# Engineering a nanobody against a stickleback C-type lectin domain

The target was a C-type lectin domain-containing protein from Gasterosteus aculeatus aculeatus.

Target sequence: MFRCSCYLLSTRDGSWENGRKDCRDQGADLVIIDSLEEQKFLSNFTTSRSWFGLSDKDIEGTWKWIDGTPLTAAYWYRDANVVEPNNEGGGSIEGEDCADIEPKPNPQYSWNDLSCNFALRWICEKLA

Starting nanobody, numbered sequentially along its chain: QVQLQESGGGLVQAGGSLRLSCAASGSVVSKAIITWYRQAPGKQREWVATMFIKRPIQYASSVEGRFTLSRDNAKNTVYLQMNSLKPEDTAVYYCNLLDEKGNYWGQGTQVTVSS

However plausible, the structures and binding effects described here were computed, not measured.

## Design 1: p.Thr50Ile

The CDR2 swap p.Thr50Ile was predicted to weaken binding, so the starting nanobody remained the current lead. Its Thr50 had only grazed target Arg49. Isoleucine removed a hydroxyl and added bulk, but the variant could not be placed reliably on the target, leaving the cause uncertain.

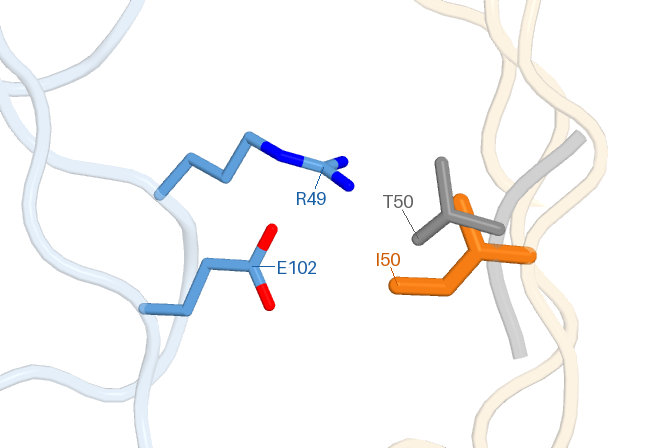
The p.Thr50Ile swap near target Arg49 and Glu102, with the old side chain gray, the new one orange and target residues blue. Each close-up shows one of several predicted models, with close polar atoms joined by dashes; a bond that most other predictions lack is treated as absent in the text.

## Design 2: p.Arg55Thr and p.Asn103Phe

Combining p.Arg55Thr in CDR2 with p.Asn103Phe in CDR3 was computed to be unfavorable. Binder Arg55 had formed salt bridges with target Glu84 and Asp113, while binder Asn103 had hydrogen-bonded to the backbone of target Ala119. No dependable binding geometry emerged. Threonine lacks the charge and phenylalanine the polar group for those roles, so either loss may have mattered.

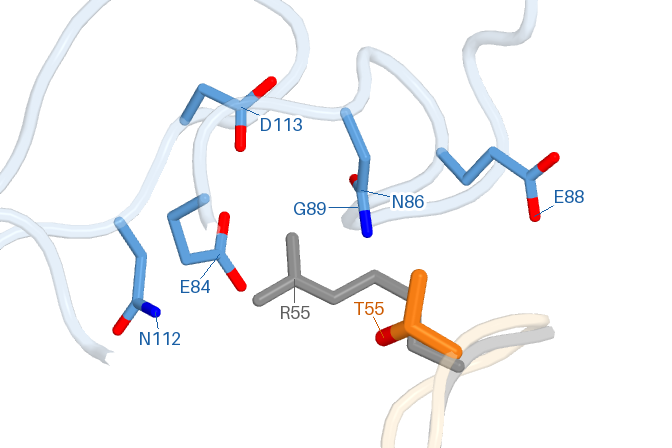
The p.Arg55Thr swap, with the variant laid onto the earlier pose beside target Glu84, Asn86, Glu88 and Asp113.

## Design 3: p.Ile33Leu and p.Thr50Val

With p.Ile33Leu in CDR1 and p.Thr50Val in CDR2, the modelled interaction got weaker. Binder Ile33 had rested against target Gly90, Leu114 and Phe118, a nonpolar patch that leucine's different branching might have suited less well. Valine kept threonine's shape but lacked its hydroxyl. The variant's placement was uncertain, and neither swap could be blamed alone.

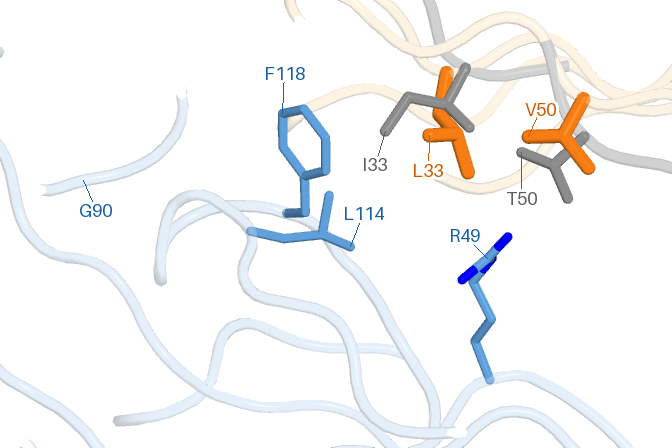
The p.Ile33Leu and p.Thr50Val swaps with target Arg49, Gly90, Leu114 and Phe118.

## Design 4: p.Tyr59Phe and p.Leu98Ile

The design carrying p.Tyr59Phe in CDR2 and p.Leu98Ile in CDR3 came out ahead in the prediction and became the current lead. Binder residue 59 still only brushed target Tyr77, and Ile98, like leucine, lay against target Phe118, Ala119 and Leu120.

The gains appeared elsewhere: binder Phe52 now met target Arg49 and Asn112, and binder Ile53 reached target Phe118. Together, these conservative swaps may have let CDR2 settle closer.

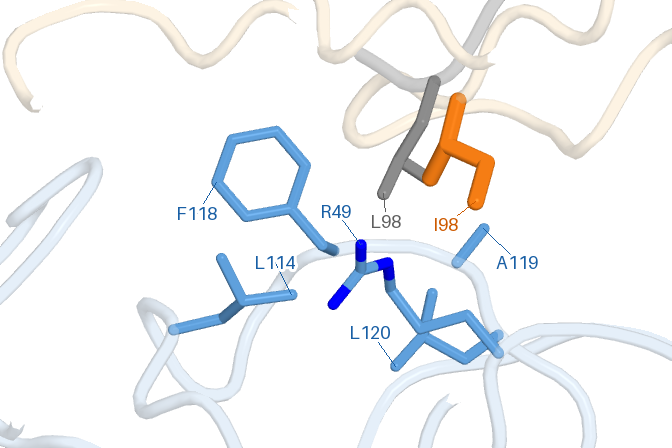
The p.Leu98Ile swap among target Arg49, Leu114, Phe118, Ala119 and Leu120.

## Design 5: p.Arg55Lys

On its own, p.Arg55Lys was predicted to strengthen binding greatly, and it was carried forward. Binder Arg55 had formed salt bridges with target Glu84, Glu88 and Asp113 and a hydrogen bond to target Asn86. Lysine kept the bridges to Glu84 and Asp113 and a bond to the Asp113 backbone, and it now nestled against Asp113, but it gave up Asn86 and Glu88.

Its compact charged tip may have fitted this acidic site better than arginine's broad guanidinium group, although the contacts alone did not explain so large a gain.

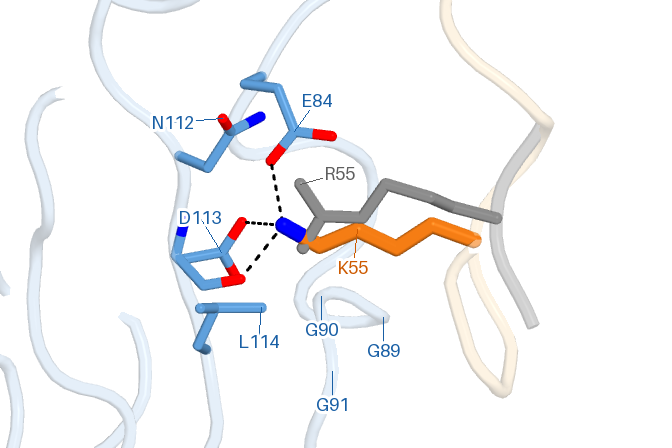
The p.Arg55Lys swap beside target Glu84, Gly89, Asn112 and Asp113.

## Design 6: p.Glu100Met and p.Gly102Ala

The CDR3 swaps p.Glu100Met and p.Gly102Ala left predicted binding about the same and were not kept. Methionine preserved glutamate's contact with target Asn117 and added target Phe118, while alanine only skimmed target Asp13 and Ala119. Binder Asn103 lost the hydrogen bond it made to target Asp13 in the current lead, perhaps offsetting the added packing.

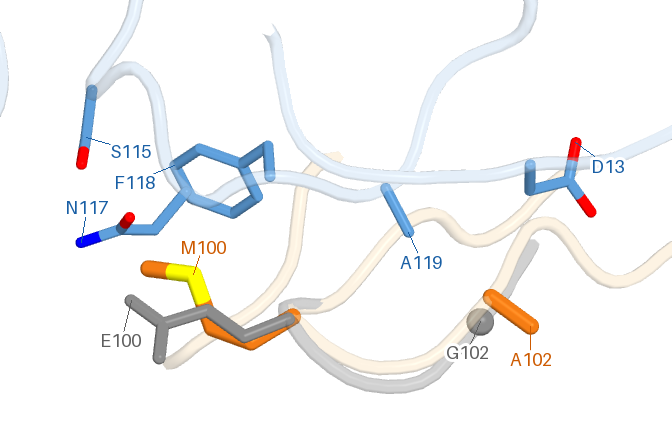
The p.Glu100Met and p.Gly102Ala swaps with target Asp13, Asn117, Phe118 and Ala119.

## Design 7: p.Lys55Tyr and p.Lys101Asp

Together, p.Lys55Tyr in CDR2 and p.Lys101Asp in CDR3 were predicted to destabilize the complex. Tyrosine lay along target Gly89 and Gly90 and hydrogen-bonded to target Asp113, but the salt bridges to target Glu84 and Asp113 disappeared. Binder residue 101 hardly reached target Ala119 in either form. Both swaps removed positive charge from a binder facing acidic loops, with the lost bridges the more direct explanation.

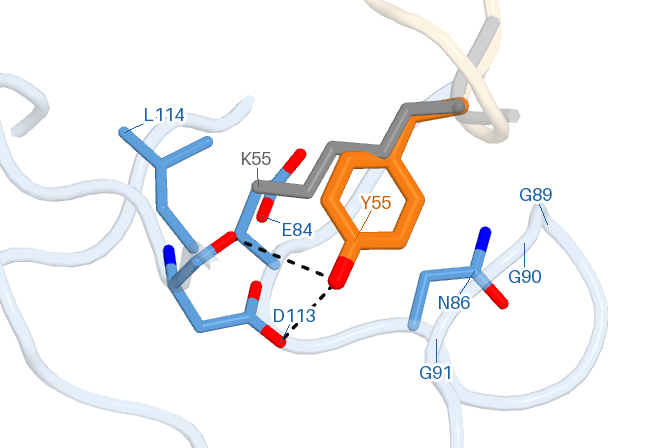
The p.Lys55Tyr swap near target Glu84, Gly89, Gly90 and Asp113.

## Design 8: p.Lys55Arg and p.Pro56Thr

The neighboring CDR2 swaps p.Lys55Arg and p.Pro56Thr came out behind in the prediction. The restored arginine held no lasting contact with the target, whereas lysine had bridged target Glu84 and Asp113. Threonine retained proline's contact with target Val82. Removing the rigid proline ring may have loosened the loop, but that effect was not isolated.

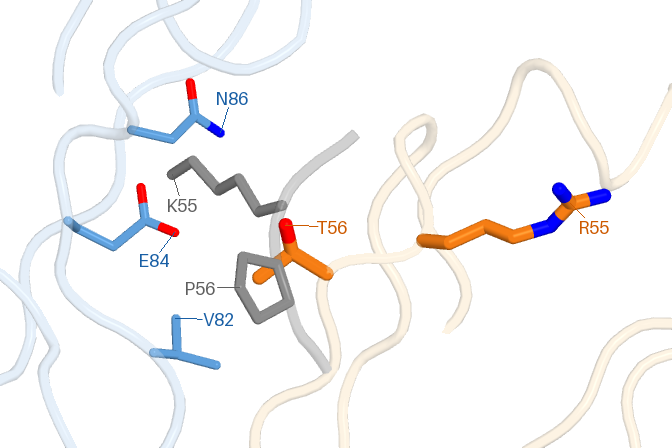
The p.Lys55Arg and p.Pro56Thr swaps near target Val82, Glu84 and Asn86, with the old binder laid onto the new pose.

## Design 9: p.Lys55Arg and p.Gly102Leu

When p.Lys55Arg was paired with p.Gly102Leu, the modelled interaction got much weaker. Arginine held on to target Asp113 but lost target Glu84. Leucine, like the glycine before it, scarcely touched target Ala119, although binder Asn103 gained packing and a backbone hydrogen bond there. The missing Glu84 bridge plausibly contributed, and replacing a flexible glycine may also have strained CDR3.

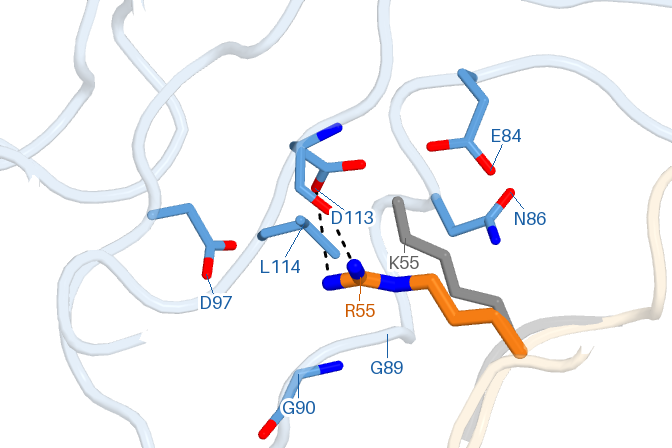
The p.Lys55Arg swap with target Glu84, Asn86, Asp97 and Asp113.

## Design 10: p.Phe52Tyr and p.Gly102Arg

Introducing p.Phe52Tyr in CDR2 and p.Gly102Arg in CDR3 was computed to be unfavorable. Binder Phe52 had pressed against target Arg49, Asn112 and Leu114. Tyrosine added hydrogen bonds to Arg49 and Asn112 but no longer packed against the latter, and binder Arg102 stayed at the margin near target Ala119.

Meanwhile, binder Thr50 lost the hydrogen bond it made to target Arg49 in the current lead, and binder Tyr37 lost its packing against target Glu102. The new bonds may have come at the expense of existing contacts.

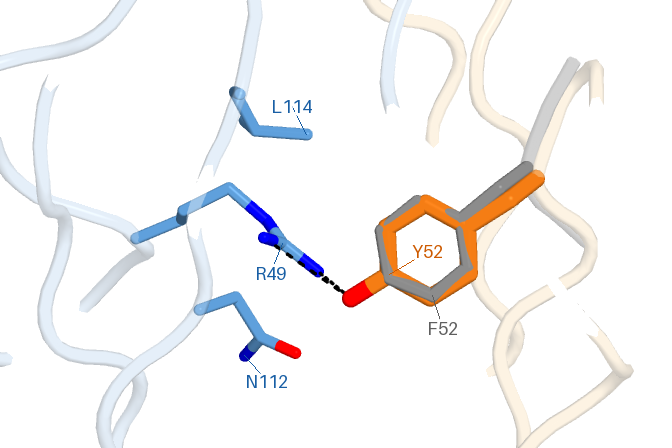
The p.Phe52Tyr swap against target Arg49, Asn112 and Leu114.

## Design 11: p.Lys55Arg and p.Lys101Asn

The combination of p.Lys55Arg and p.Lys101Asn was predicted to weaken binding sharply. Here arginine kept the salt bridges to target Glu84 and Asp113 and bonded to the backbone of target Gly89 and Asp113, though it lacked lysine's packing against Asp113. Binder residue 101 remained peripheral. These contacts did not account for the size of the loss, but its direction agreed with the preference for lysine in design 5.

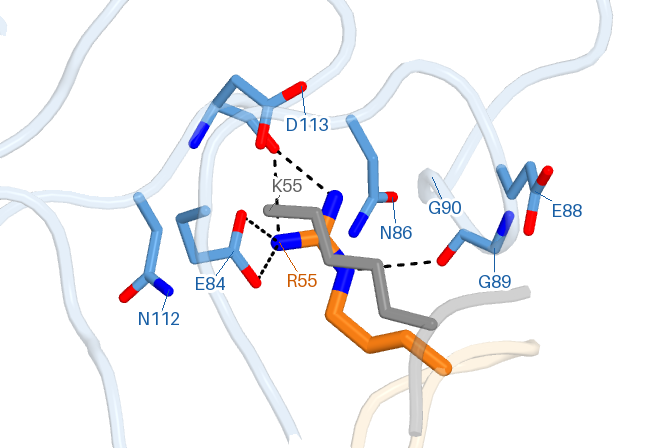
The p.Lys55Arg swap among target Glu84, Glu88, Gly89 and Asp113.

## Design 12: p.Asp99Val

The single CDR3 swap p.Asp99Val was computed to be roughly neutral, and the current lead stayed in place. Binder residue 99 bonded to target Ala119 backbone to backbone, an interaction that survived the change from an acidic side chain to a nonpolar one. Binder Asn103 gained a hydrogen bond to the same target residue's backbone without evident benefit.

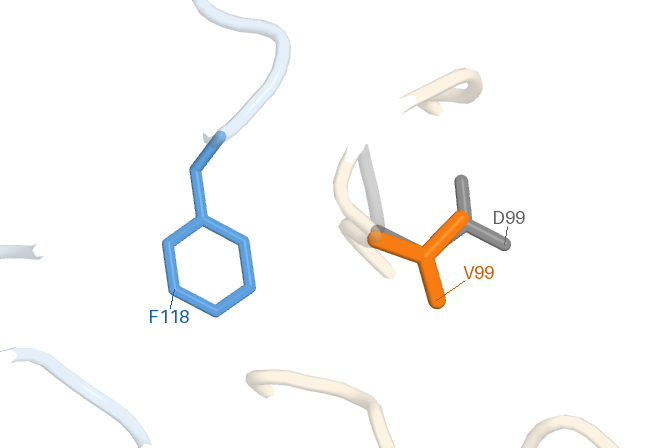
The p.Asp99Val swap near target Phe118.

## Design 13: p.Thr50Gln and p.Asn103Tyr

With p.Thr50Gln and p.Asn103Tyr, the design came out far behind in the prediction. In the current lead, binder Thr50 hydrogen-bonded to target Arg49, and binder Asn103 to target Asp13. Both replacements could still form hydrogen bonds but were larger, so they may have overshot those partners. No trustworthy arrangement of the complex was available to check this.

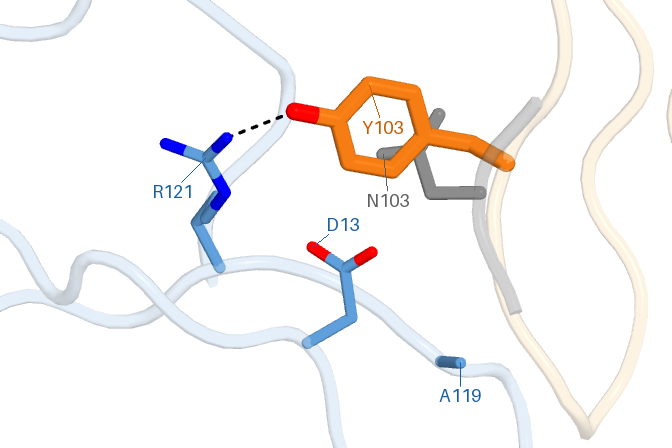
The p.Asn103Tyr swap with target Asp13, Ala119 and Arg121.

## Design 14: p.Pro56Leu and p.Asp99Phe

The swaps p.Pro56Leu and p.Asp99Phe were predicted to destabilize the complex substantially. Leucine still touched target Val82, and phenylalanine kept the backbone bond to target Ala119. However, binder Lys55 lost its packing against target Asp113 and its bond to that residue's backbone.

New contacts from binder Tyr37 and Asn103 did not compensate, nor did relief of the like-charge approach between binder Glu64 and target Asp79. As in design 8, replacing Pro56 coincided with disruption next door, suggesting that proline helped position residue 55.

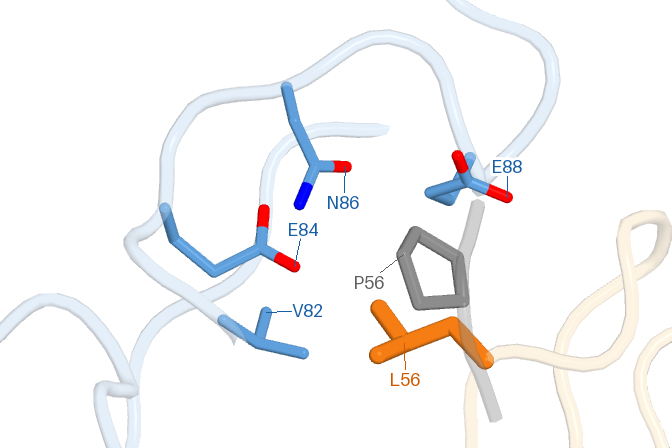
The p.Pro56Leu swap beside target Val82, Glu84, Asn86 and Glu88.

## Design 15: p.Phe52Ile and p.Gln58Arg

After the CDR2 swaps p.Phe52Ile and p.Gln58Arg, the modelled interaction got weaker. Isoleucine reached target Leu114 but lost the ring's contacts with target Arg49 and Asn112. Arginine turned glutamine's hydrogen bond with target Glu84 into a salt bridge, yet also brought positive charge close to target Lys104. Binder framework residues Tyr37 and Trp47 lost their hold on target Glu102. Lost packing and repulsion probably outweighed the new bridge.

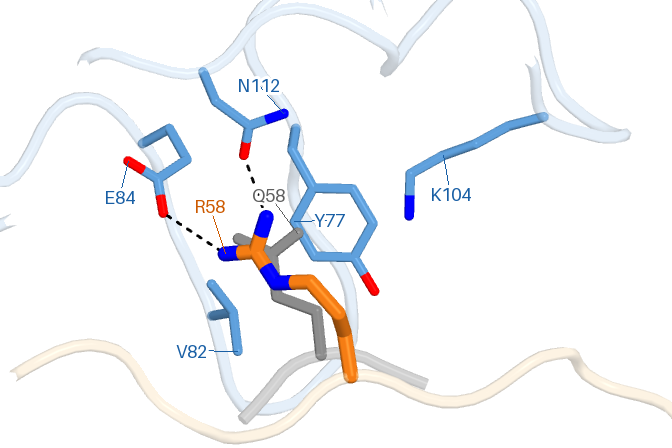
The p.Gln58Arg swap among target Tyr77, Glu84, Lys104 and Asn112.

## Design 16: p.Phe52Asn and p.Ile98Trp

Pairing p.Phe52Asn with p.Ile98Trp was computed to be strongly unfavorable. Asparagine removed the aromatic ring that had covered target Arg49, Asn112 and Leu114, while tryptophan put a large ring system where isoleucine had fitted against target Phe118, Ala119 and Leu120. A gap at one site or crowding at the other was plausible, but the binder's orientation was too uncertain to tell.

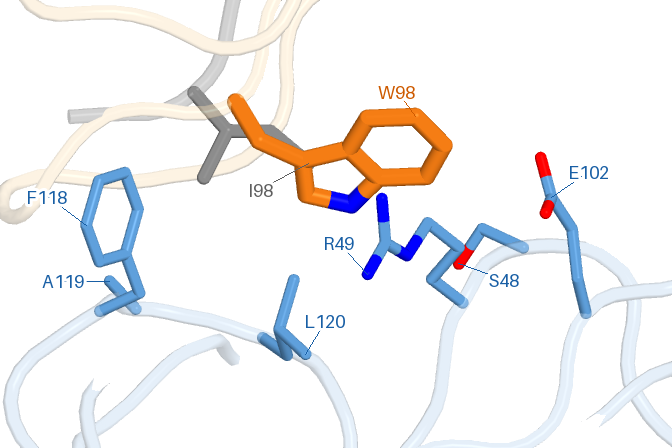
The p.Ile98Trp swap with target Arg49, Phe118, Ala119 and Leu120.

## Design 17: p.Phe52Tyr and p.Glu100Leu

Making p.Phe52Tyr alongside p.Glu100Leu was predicted to weaken binding. Leucine kept contact with target Asn117 and added target Phe118, much as methionine had, and binder Lys54 reached target Glu88. Tyrosine again hydrogen-bonded to target Arg49 and Asn112, and binder Thr50 again lost its bond to Arg49. The repetition suggested that the added hydroxyl competed with Thr50, although tyrosine was never tested alone.

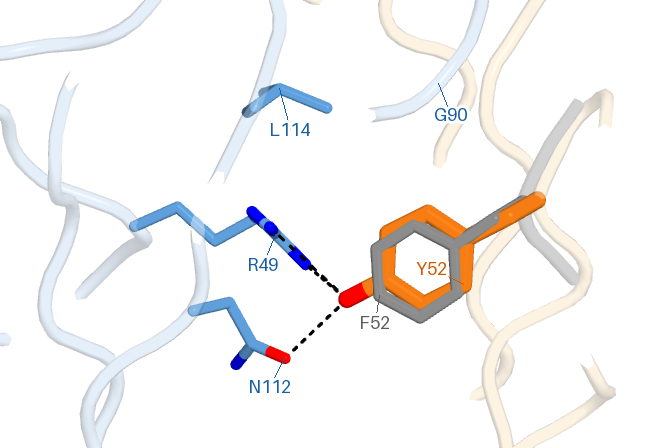
The p.Phe52Tyr swap near target Arg49, Gly90, Asn112 and Leu114.

## Design 18: p.Phe59Asn and p.Asp99Trp

Jointly, p.Phe59Asn in CDR2 and p.Asp99Trp in CDR3 were predicted to stabilize the complex, and both entered the current lead. Whereas binder Phe59 had only brushed target Tyr77, Asn59 hydrogen-bonded to it through the binder backbone. Tryptophan preserved the backbone bond to target Ala119, and binder Asn103 gained a bond to the Ala119 backbone.

That Asn103 bond had also accompanied valine and phenylalanine at position 99 without a predicted gain. The Tyr77 bond was therefore the more distinctive change, but neither swap could be credited separately.

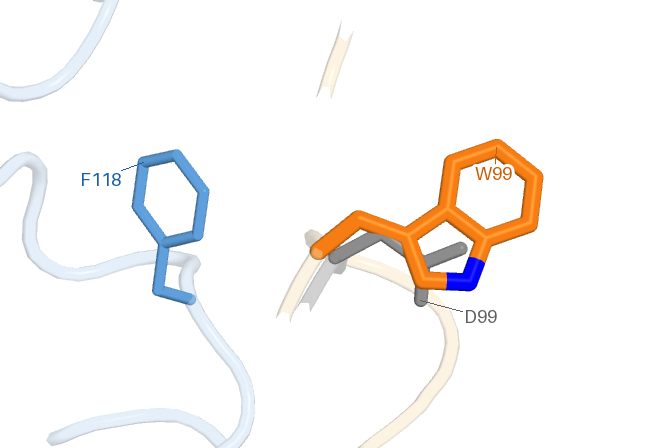
The p.Asp99Trp swap near target Phe118.

## The resulting nanobody and what the target favored

Design 18 was the best overall. It carried p.Arg55Lys, p.Tyr59Asn, p.Leu98Ile and p.Asp99Trp relative to the starting nanobody and came out far ahead of it in the prediction, with a confidently modelled interface.

Final sequence: QVQLQESGGGLVQAGGSLRLSCAASGSVVSKAIITWYRQAPGKQREWVATMFIKKPIQNASSVEGRFTLSRDNAKNTVYLQMNSLKPEDTAVYYCNLIWEKGNYWGQGTQVTVSS

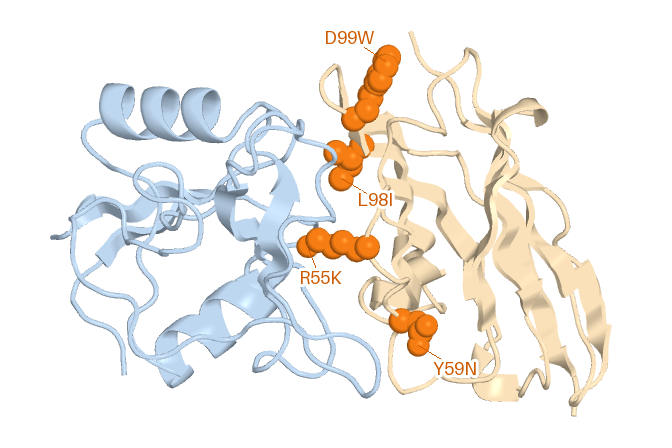
The whole final complex, with the target pale blue, the binder pale orange and side chains that differ from the start as orange spheres.

The predictions most clearly favored lysine at binder position 55, facing target Glu84 and Asp113, with Pro56 beside it. They also favored nonpolar side chains of the existing size: binder Phe52 against target Arg49, Asn112 and Leu114, and binder Ile33, Ile53 and Ile98 around target Phe118. In the binder framework, Tyr37 and Trp47 held target Glu102.

Uncharged polar residues completed the favored interface. Binder Thr50 bonded to target Arg49, binder Gln58 to target Glu84, Lys104 and Asn112, and binder Asn103 to target Asp13 and Ala119. Binder Asn59 and Trp99 worked through their backbones, so the side chain requirements there were less clear.

The predictions argued against arginine or an uncharged residue at binder position 55. Mostly on the evidence of paired swaps, they also disfavored replacing Thr50, Phe52 or Pro56, adding positive charge at position 58, or placing aromatic rings at 98 or 103. No design with a swap at binder positions 100 to 102 was predicted to strengthen binding.